Student: The target is a DUF4402 domain-containing protein from an unclassified Massilia.

Target sequence: MSARRCHAFRAAGTIVLAALALLGQHQAHAQQVVLTPGSNLDFGSFVVTGAGTITLLPNGDRTSSGGVILLNSSPVHAGSVNVRRNNSGRDRGAIVTLPPNGGARLSSGAGSMVLNAINSNPPSLASLPTSNDTNLSIGATLVVAPNQPAGRYTGTFNVNVTLIQN

Starting nanobody sequence: QVQLVESGGGLVQPGGSLRLSCAASGFTLSTYFSSWVRQAPGEGFEWVSSIYPDGRRLDGDSAKGRFTTSRDDAKNTLYLQMSNLQPEDTGVYYCATADLGSRRGGFDSWGQGTQVTVSS

Predicted starting complex, target first:
Amino acid sequence: MSARRCHAFRAAGTIVLAALALLGQHQAHAQQVVLTPGSNLDFGSFVVTGAGTITLLPNGDRTSSGGVILLNSSPVHAGSVNVRRNNSGRDRGAIVTLPPNGGARLSSGAGSMVLNAINSNPPSLASLPTSNDTNLSIGATLVVAPNQPAGRYTGTFNVNVTLIQN
Amino acid sequence: QVQLVESGGGLVQPGGSLRLSCAASGFTLSTYFSSWVRQAPGEGFEWVSSIYPDGRRLDGDSAKGRFTTSRDDAKNTLYLQMSNLQPEDTGVYYCATADLGSRRGGFDSWGQGTQVTVSS
């Protein structure tokens, strides 16, 4: 068992983000979105007695199914992302885009686990103001195989926020 | 039971046009928030545009008046008409749907994607 965690994102567990700000001729100085990672999505430690899942909700609640037995030996965190408009302008809505089922995984040398049902709270951004930051909380479901190799599993995935044109 | 199948991708030169199709089966597409999402090499998934059940459209900044999303309810098919394509439009284009009653972010169903490559 690794000295720290079964499920930590690498190097202080930072979620790797893709910040997408479209800067075109018609959009100079407006509608830039800057994403800054906060807490990592950290499922904590667990024991595998059979196939199952670990669900970590955006509010930080963790549950398990099947042969997964949760341990209270380490902190558990929902992921978080700070979303900021970098320039002045009107408030605009935005769409949060997260990987589909199987689009992200955690790995340890011999094994991997897919992330399913990656989700956010709020689920979309009805208004992304220019005057203050907005935080997204990130949850997901980790899929555990019946003979999942022991180890410290880590991975990264992208969160995208795209402004609605209107 | 739900299936989405994209088609119409290919290799085009800068300034070219393509029309993507997404055939839905196992459900009625017009009851969902239906979207096009793309993934460039080495990047995350970027929302492009959507259409509500009532036909109202939302476009992202990347569409910039160049892309038009439409839905043919008789064929249960979503379309993306792309024009004036540029190298930065290169990527895999996915059809994705969400139930409007869902309180989670992201999309519930995704197709396999169709590759669009814009290169001279």

Tutor: Every structure and outcome here is computed, and no affinity is measured.

Student: The first round puts tyrosine in place of the binder's Arg104, numbering sequentially along each chain. This CDR3 arginine touches target Asn119 and hydrogen-bonds to the backbone of target Ile118. Should I prioritize the mutation?

Tutor: Yes, predicted binding rises, and this becomes the reference. The tyrosine lies against target Leu57, Pro58, Asn119, Ser120 and Asn121, so a broad ring probably covers this patch better than a flexible charged chain. Binder Tyr52 and Leu100 now reach target Leu125, and binder Gly105 gains a backbone hydrogen bond with target Ser120, while binder Asp61 loses its own with target Leu163.

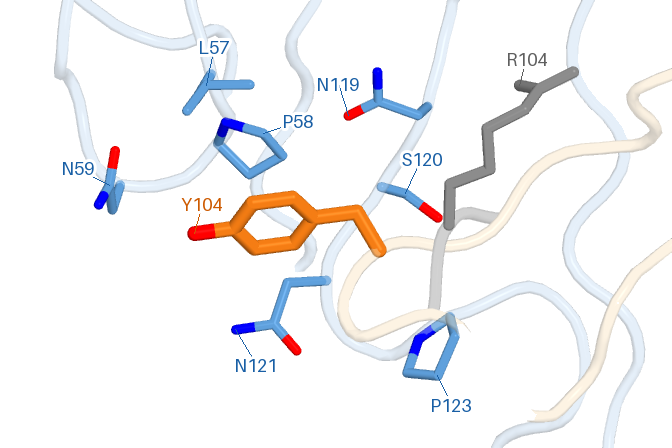
Tyrosine (orange, new) in place of Arg104 (gray, old), with target residues in blue, including Leu57, Pro58 and Asn119. Throughout, dashed lines are the polar contacts of just the one model drawn; the discussion ignores those that don't recur across predictions.

Student: Next come asparagine in place of Phe33, a CDR1 residue touching target Ile95, and phenylalanine in place of Tyr104. How does affinity change?

Tutor: It probably drops sharply, and no reliable complex emerges. Asparagine gives up a greasy ring and phenylalanine a hydroxyl, but their effects can't be separated.

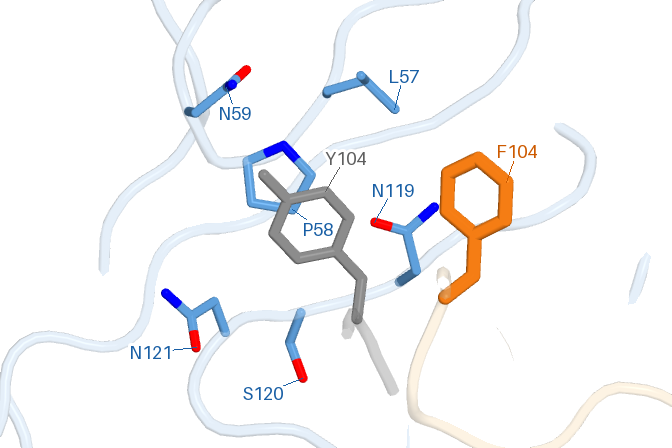
Phenylalanine in place of Tyr104, overlaid on the earlier pose near target Leu57, Pro58 and Asn59.

Student: Take glutamine in place of Leu58, which touches target Ile164 from CDR2, with asparagine in place of Tyr104. How is the favourability of binding affected?

Tutor: It is predicted to go far down, with the binder's position left uncertain. Both mutations trade nonpolar surface for an amide, so either could cost hydrophobic contact.

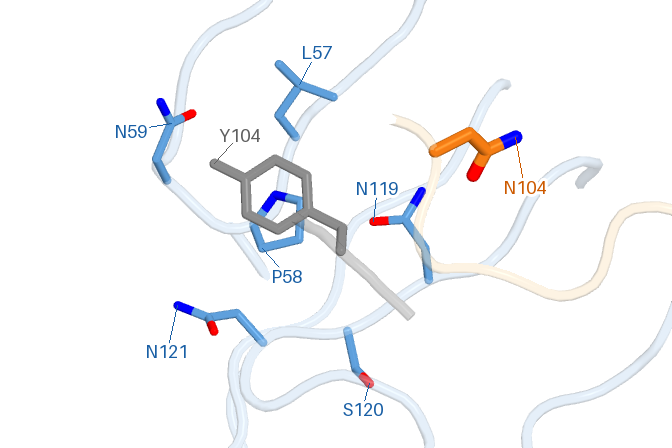
Asparagine in place of Tyr104, overlaid on the earlier pose near target Leu57, Pro58 and Asn119.

Student: In CDR3, Gly106 hydrogen-bonds through its backbone to target Ser124. Would phenylalanine in its place mature affinity?

Tutor: No, it erodes predicted affinity severely, leaving no dependable binding arrangement. Glycine lets a backbone approach closely and bend unusually, and a side chain may prevent either.

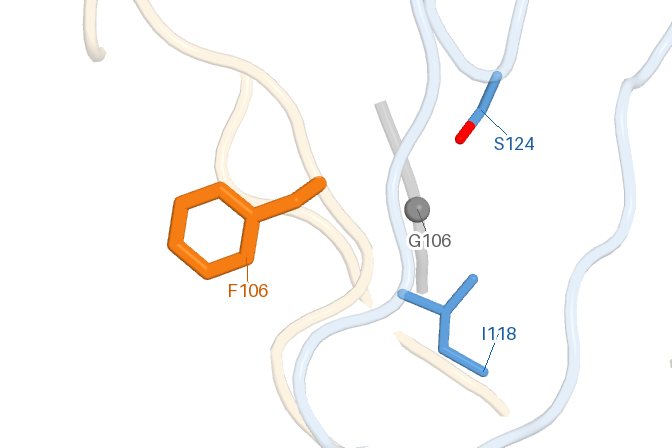
Phenylalanine in place of Gly106, overlaid on the earlier pose near target Ile118 and Ser124.

Student: What should I expect from leucine in place of Phe33 and lysine in place of Leu100? The originals touch target Ile95 and Leu125, respectively.

Tutor: Binding is likely far weaker than the reference's, and the model can't settle on a complex. Leucine lacks the flat ring, while lysine brings charge to a hydrophobic contact. Either might be responsible.

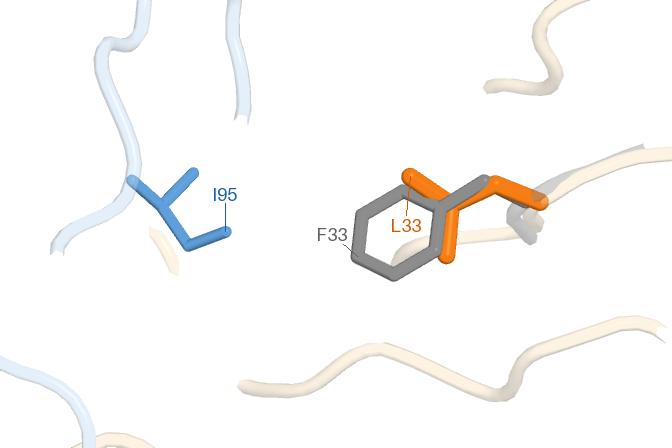
Leucine in place of Phe33, overlaid on the earlier pose near target Ile95.

Student: Should I prioritize arginine in place of Leu100 alone, at that CDR3 contact with target Leu125?

Tutor: No, predicted binding falls steeply, without a trustworthy placement. A charged group prefers water or a polar partner, and the target's leucine side chain offers neither.

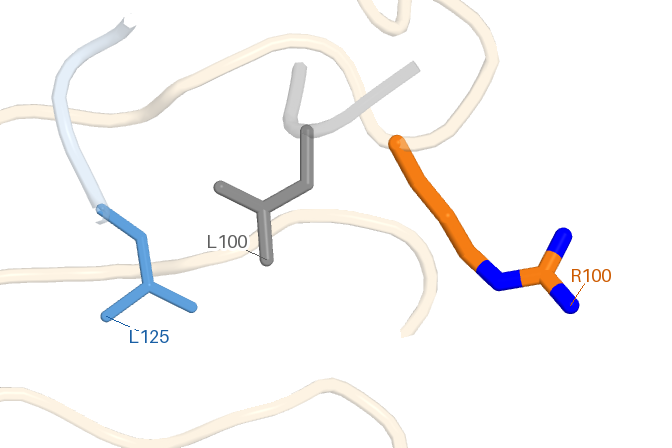
Arginine in place of Leu100, overlaid on the earlier pose near target Leu125.

Student: Asp59 in CDR2 shares a backbone hydrogen bond with target Gln165. How does affinity respond to tyrosine in its place, plus threonine in place of Tyr104?

Tutor: It probably falls a long way, and the docking is unresolved. Threonine seems too small to cover the ring's patch. Tyr59 could in principle keep a backbone bond, but its own effect is unknown.

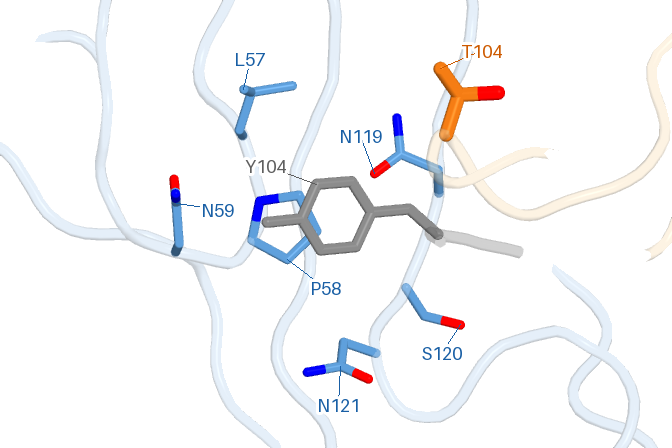
Threonine in place of Tyr104, overlaid on the earlier pose near target Leu57, Pro58 and Asn119.

Student: What does tyrosine in place of Phe33, beside target Ile95, do to the favourability of binding?

Tutor: The prediction has it dropping greatly, with no credible complex. Only a hydroxyl is added, so I infer that this spot is too snug or too nonpolar for one.

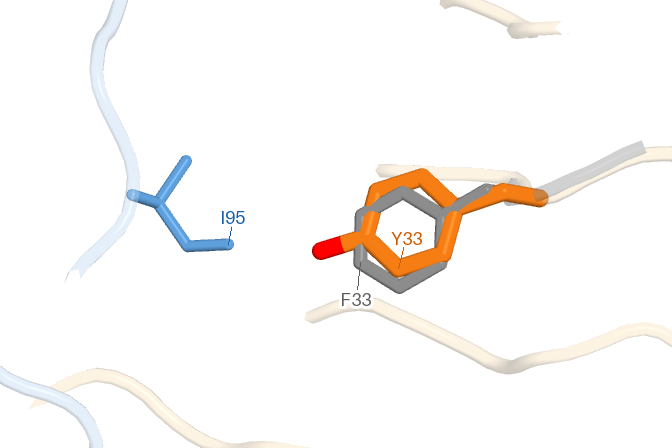
Tyrosine in place of Phe33, overlaid on the earlier pose near target Ile95.

Student: Would methionine in place of Phe33, with serine in place of Gly106, mature affinity? That involves the contacts with target Ile95 and Ser124.

Tutor: No, expected affinity erodes badly, and the binder finds no clear seat. Methionine may not match the ring's shape, or even serine may be too much for the glycine position.

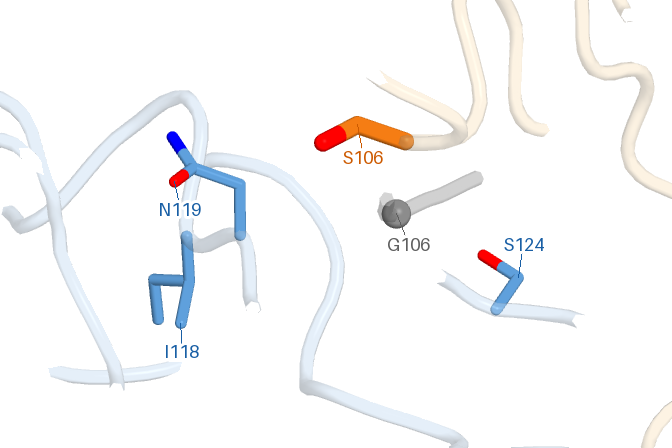
Serine in place of Gly106, overlaid on the earlier pose near target Ile118, Asn119 and Ser124.

Student: How do arginine in place of Tyr104 and tyrosine in place of Gly106, target Ser124's partner, compare with the reference?

Tutor: Binding is likely much impaired, with no convincing arrangement. Restoring arginine undoes the first gain, but the starting design docks with it, which casts suspicion on the ring at 106.

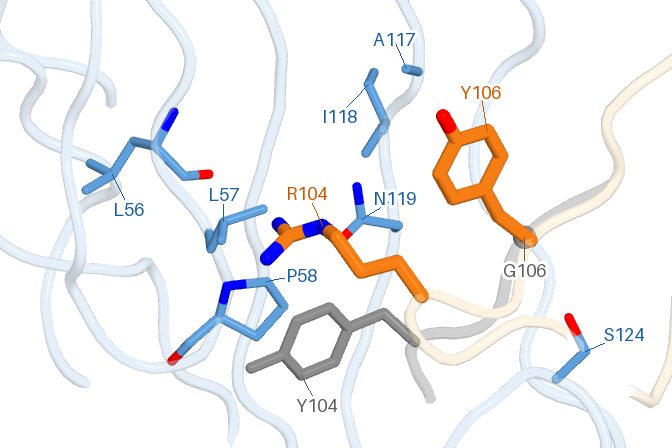
Arginine in place of Tyr104 and tyrosine in place of Gly106, overlaid on the earlier pose near target Leu57, Ile118 and Ser124.

Student: Phe107 in CDR3 rests against target Ile95 and Thr97. Should I prioritize tyrosine in its place?

Tutor: No, predicted binding is much weaker. The binder shifts, and the tyrosine only grazes target Ile95. Burying a hydroxyl without a partner is costly, which may be why the ring loses its seat.

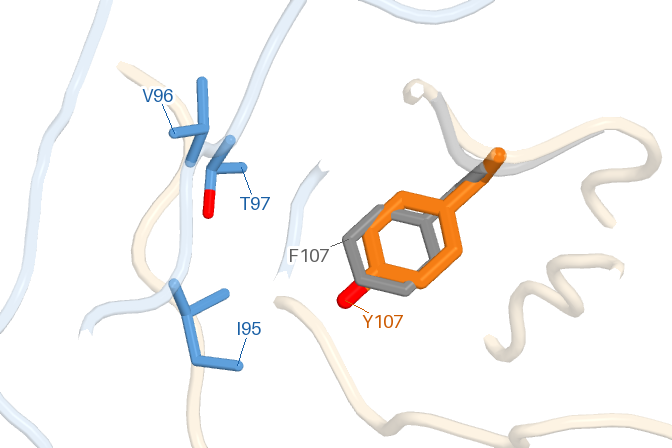
Tyrosine in place of Phe107, with target Ile95, Val96 and Thr97.

Student: How does affinity change with threonine in place of Leu100 and proline in place of Tyr104, whose partners include target Leu125 and Pro58, respectively?

Tutor: It probably plunges, and no placement is reliable. Threonine is shorter and more polar than leucine, while proline removes the aromatic surface and constrains the loop. Both could contribute.

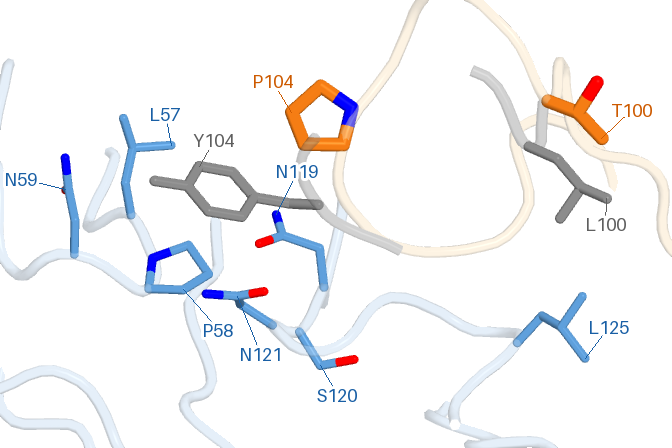
Proline in place of Tyr104 and threonine in place of Leu100, overlaid on the earlier pose near target Pro58, Asn119 and Leu125.

Student: Consider phenylalanine in place of Tyr104 with glutamate in place of Gly105, whose backbone bonds to that of target Ser120. Is binding more or less favourable?

Tutor: Far less in the prediction, which yields no definite complex. Glutamate may crowd a close backbone pairing. Phenylalanine again has company, so the value of the tyrosine's hydroxyl remains open.

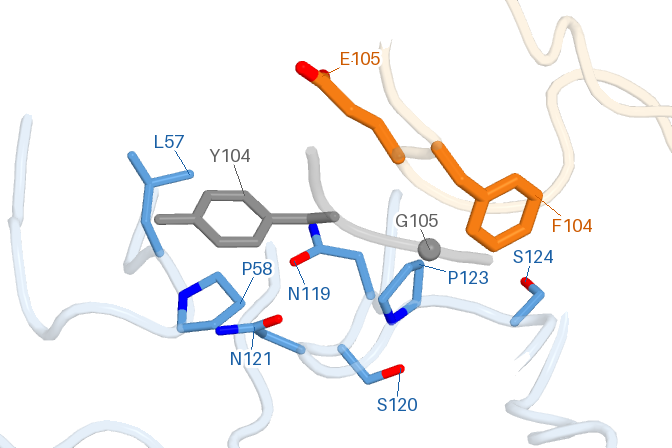
Phenylalanine in place of Tyr104 and glutamate in place of Gly105, overlaid on the earlier pose near target Pro58, Ser120 and Pro123.

Student: Would glutamine in place of Leu100, facing target Leu125, count as affinity maturation?

Tutor: No, modelled affinity erodes heavily, and the docking becomes uncertain. Glutamine is neutral, so charge alone can't explain the losses here. The position seems to need a hydrophobic side chain.

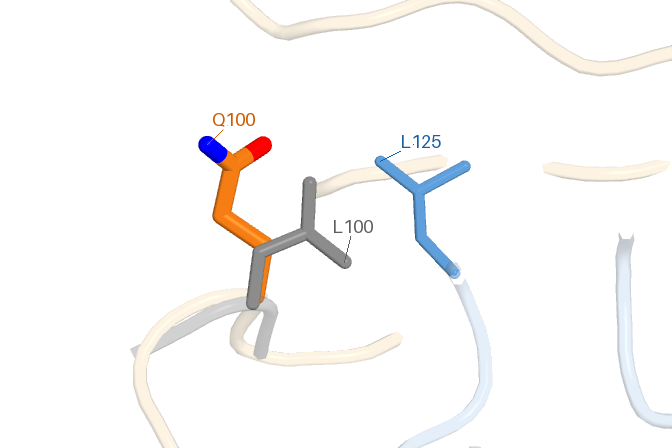
Glutamine in place of Leu100, overlaid on the earlier pose near target Leu125.

Student: What is expected of proline in place of Phe107, the ring against target Ile95 and Thr97?

Tutor: Binding is likely far below the reference's, with no well-defined complex. Proline has much less reach and restricts the backbone. Together with the tyrosine result, this suggests a need for a large, wholly nonpolar ring.

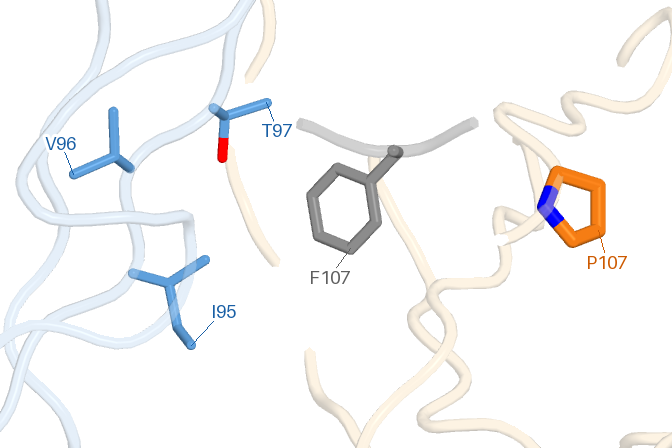
Proline in place of Phe107, overlaid on the earlier pose near target Ile95, Val96 and Thr97.

Student: Should I prioritize threonine in place of Ser34 with phenylalanine in place of Tyr52? Ser34 in CDR1 has no consistent target contact, and Tyr52 in CDR2 touches target Leu125.

Tutor: Yes, predicted binding rises, and both mutations join Tyr104 in the new reference. Phe52 still touches target Leu125 and Thr34 still has no consistent partner, so the contacts don't explain the gain. Dropping a hydroxyl beside leucine may help, or threonine may steady the nanobody, but neither is tested alone.

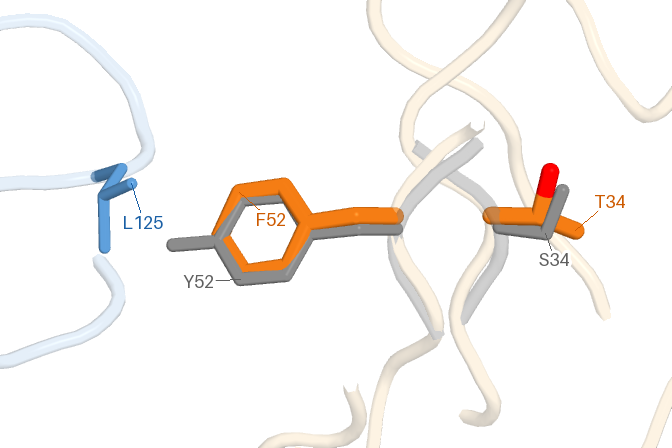
Phenylalanine in place of Tyr52 and threonine in place of Ser34, with target Leu125.

Student: How does affinity change with tryptophan in place of Phe52, next to target Leu125, and leucine in place of Gly106, bonded to target Ser124?

Tutor: It probably falls far below the new reference's, and the complex can't be placed with confidence. Every variant replacing Gly106 fares badly, so leucine is a suspect, though tryptophan may also be too bulky.

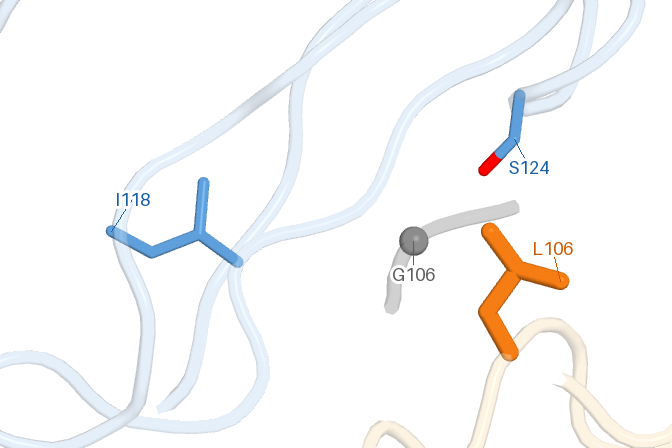
Leucine in place of Gly106, overlaid on the earlier pose near target Ile118 and Ser124.

Student: Which design is best overall?

Tutor: The one carrying Thr34, Phe52 and Tyr104. Its predicted binding is far better than the starting design's, and its interface is modelled with confidence.

Final sequence: QVQLVESGGGLVQPGGSLRLSCAASGFTLSTYFTSWVRQAPGEGFEWVSSIFPDGRRLDGDSAKGRFTTSRDDAKNTLYLQMSNLQPEDTGVYYCATADLGSRYGGFDSWGQGTQVTVSS

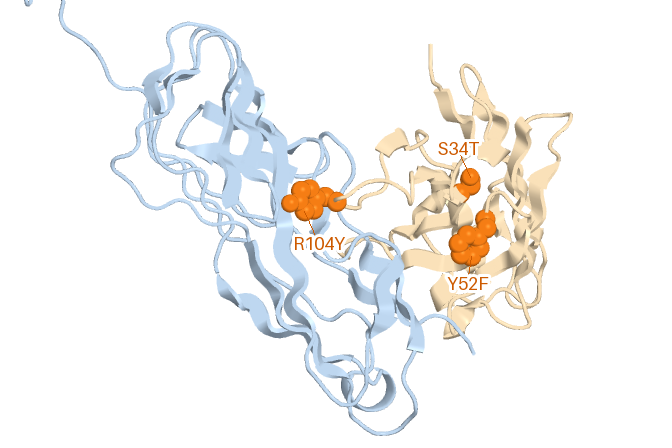
The whole final complex, with the target pale blue, the binder pale orange and the side chains that differ from the start as orange spheres.

Student: So what does this target want from a binder?

Tutor: The predictions favor hydrophobic side chains on its exposed nonpolar residues: binder Phe33 and Phe107 on target Ile95, and binder Phe52 and Leu100 on target Leu125. They favor tyrosine at binder position 104, spanning target Leu57, Pro58 and Asn119 to Asn121, and hydrogen-bonding to target Asn59 in the final model. Beside it, glycines at 105 and 106 make backbone bonds to target Ser120 and Ser124, with firmer evidence for keeping Gly106.

The framework contributes too, although no round varies it. Binder Trp47 meets target Ile95, Thr162 and Ile164, binder Phe45 and Trp110 meet target Pro100, and binder Asp61 forms a salt bridge with target Arg92. Nearby, binder Leu58 and Asp59 of CDR2 engage target Ile164 and Gln165.

Judging by the single mutations, the predictions favor avoiding an added hydroxyl at binder position 33 or 107, proline at 107, charged or polar side chains at 100, and bulk at 106.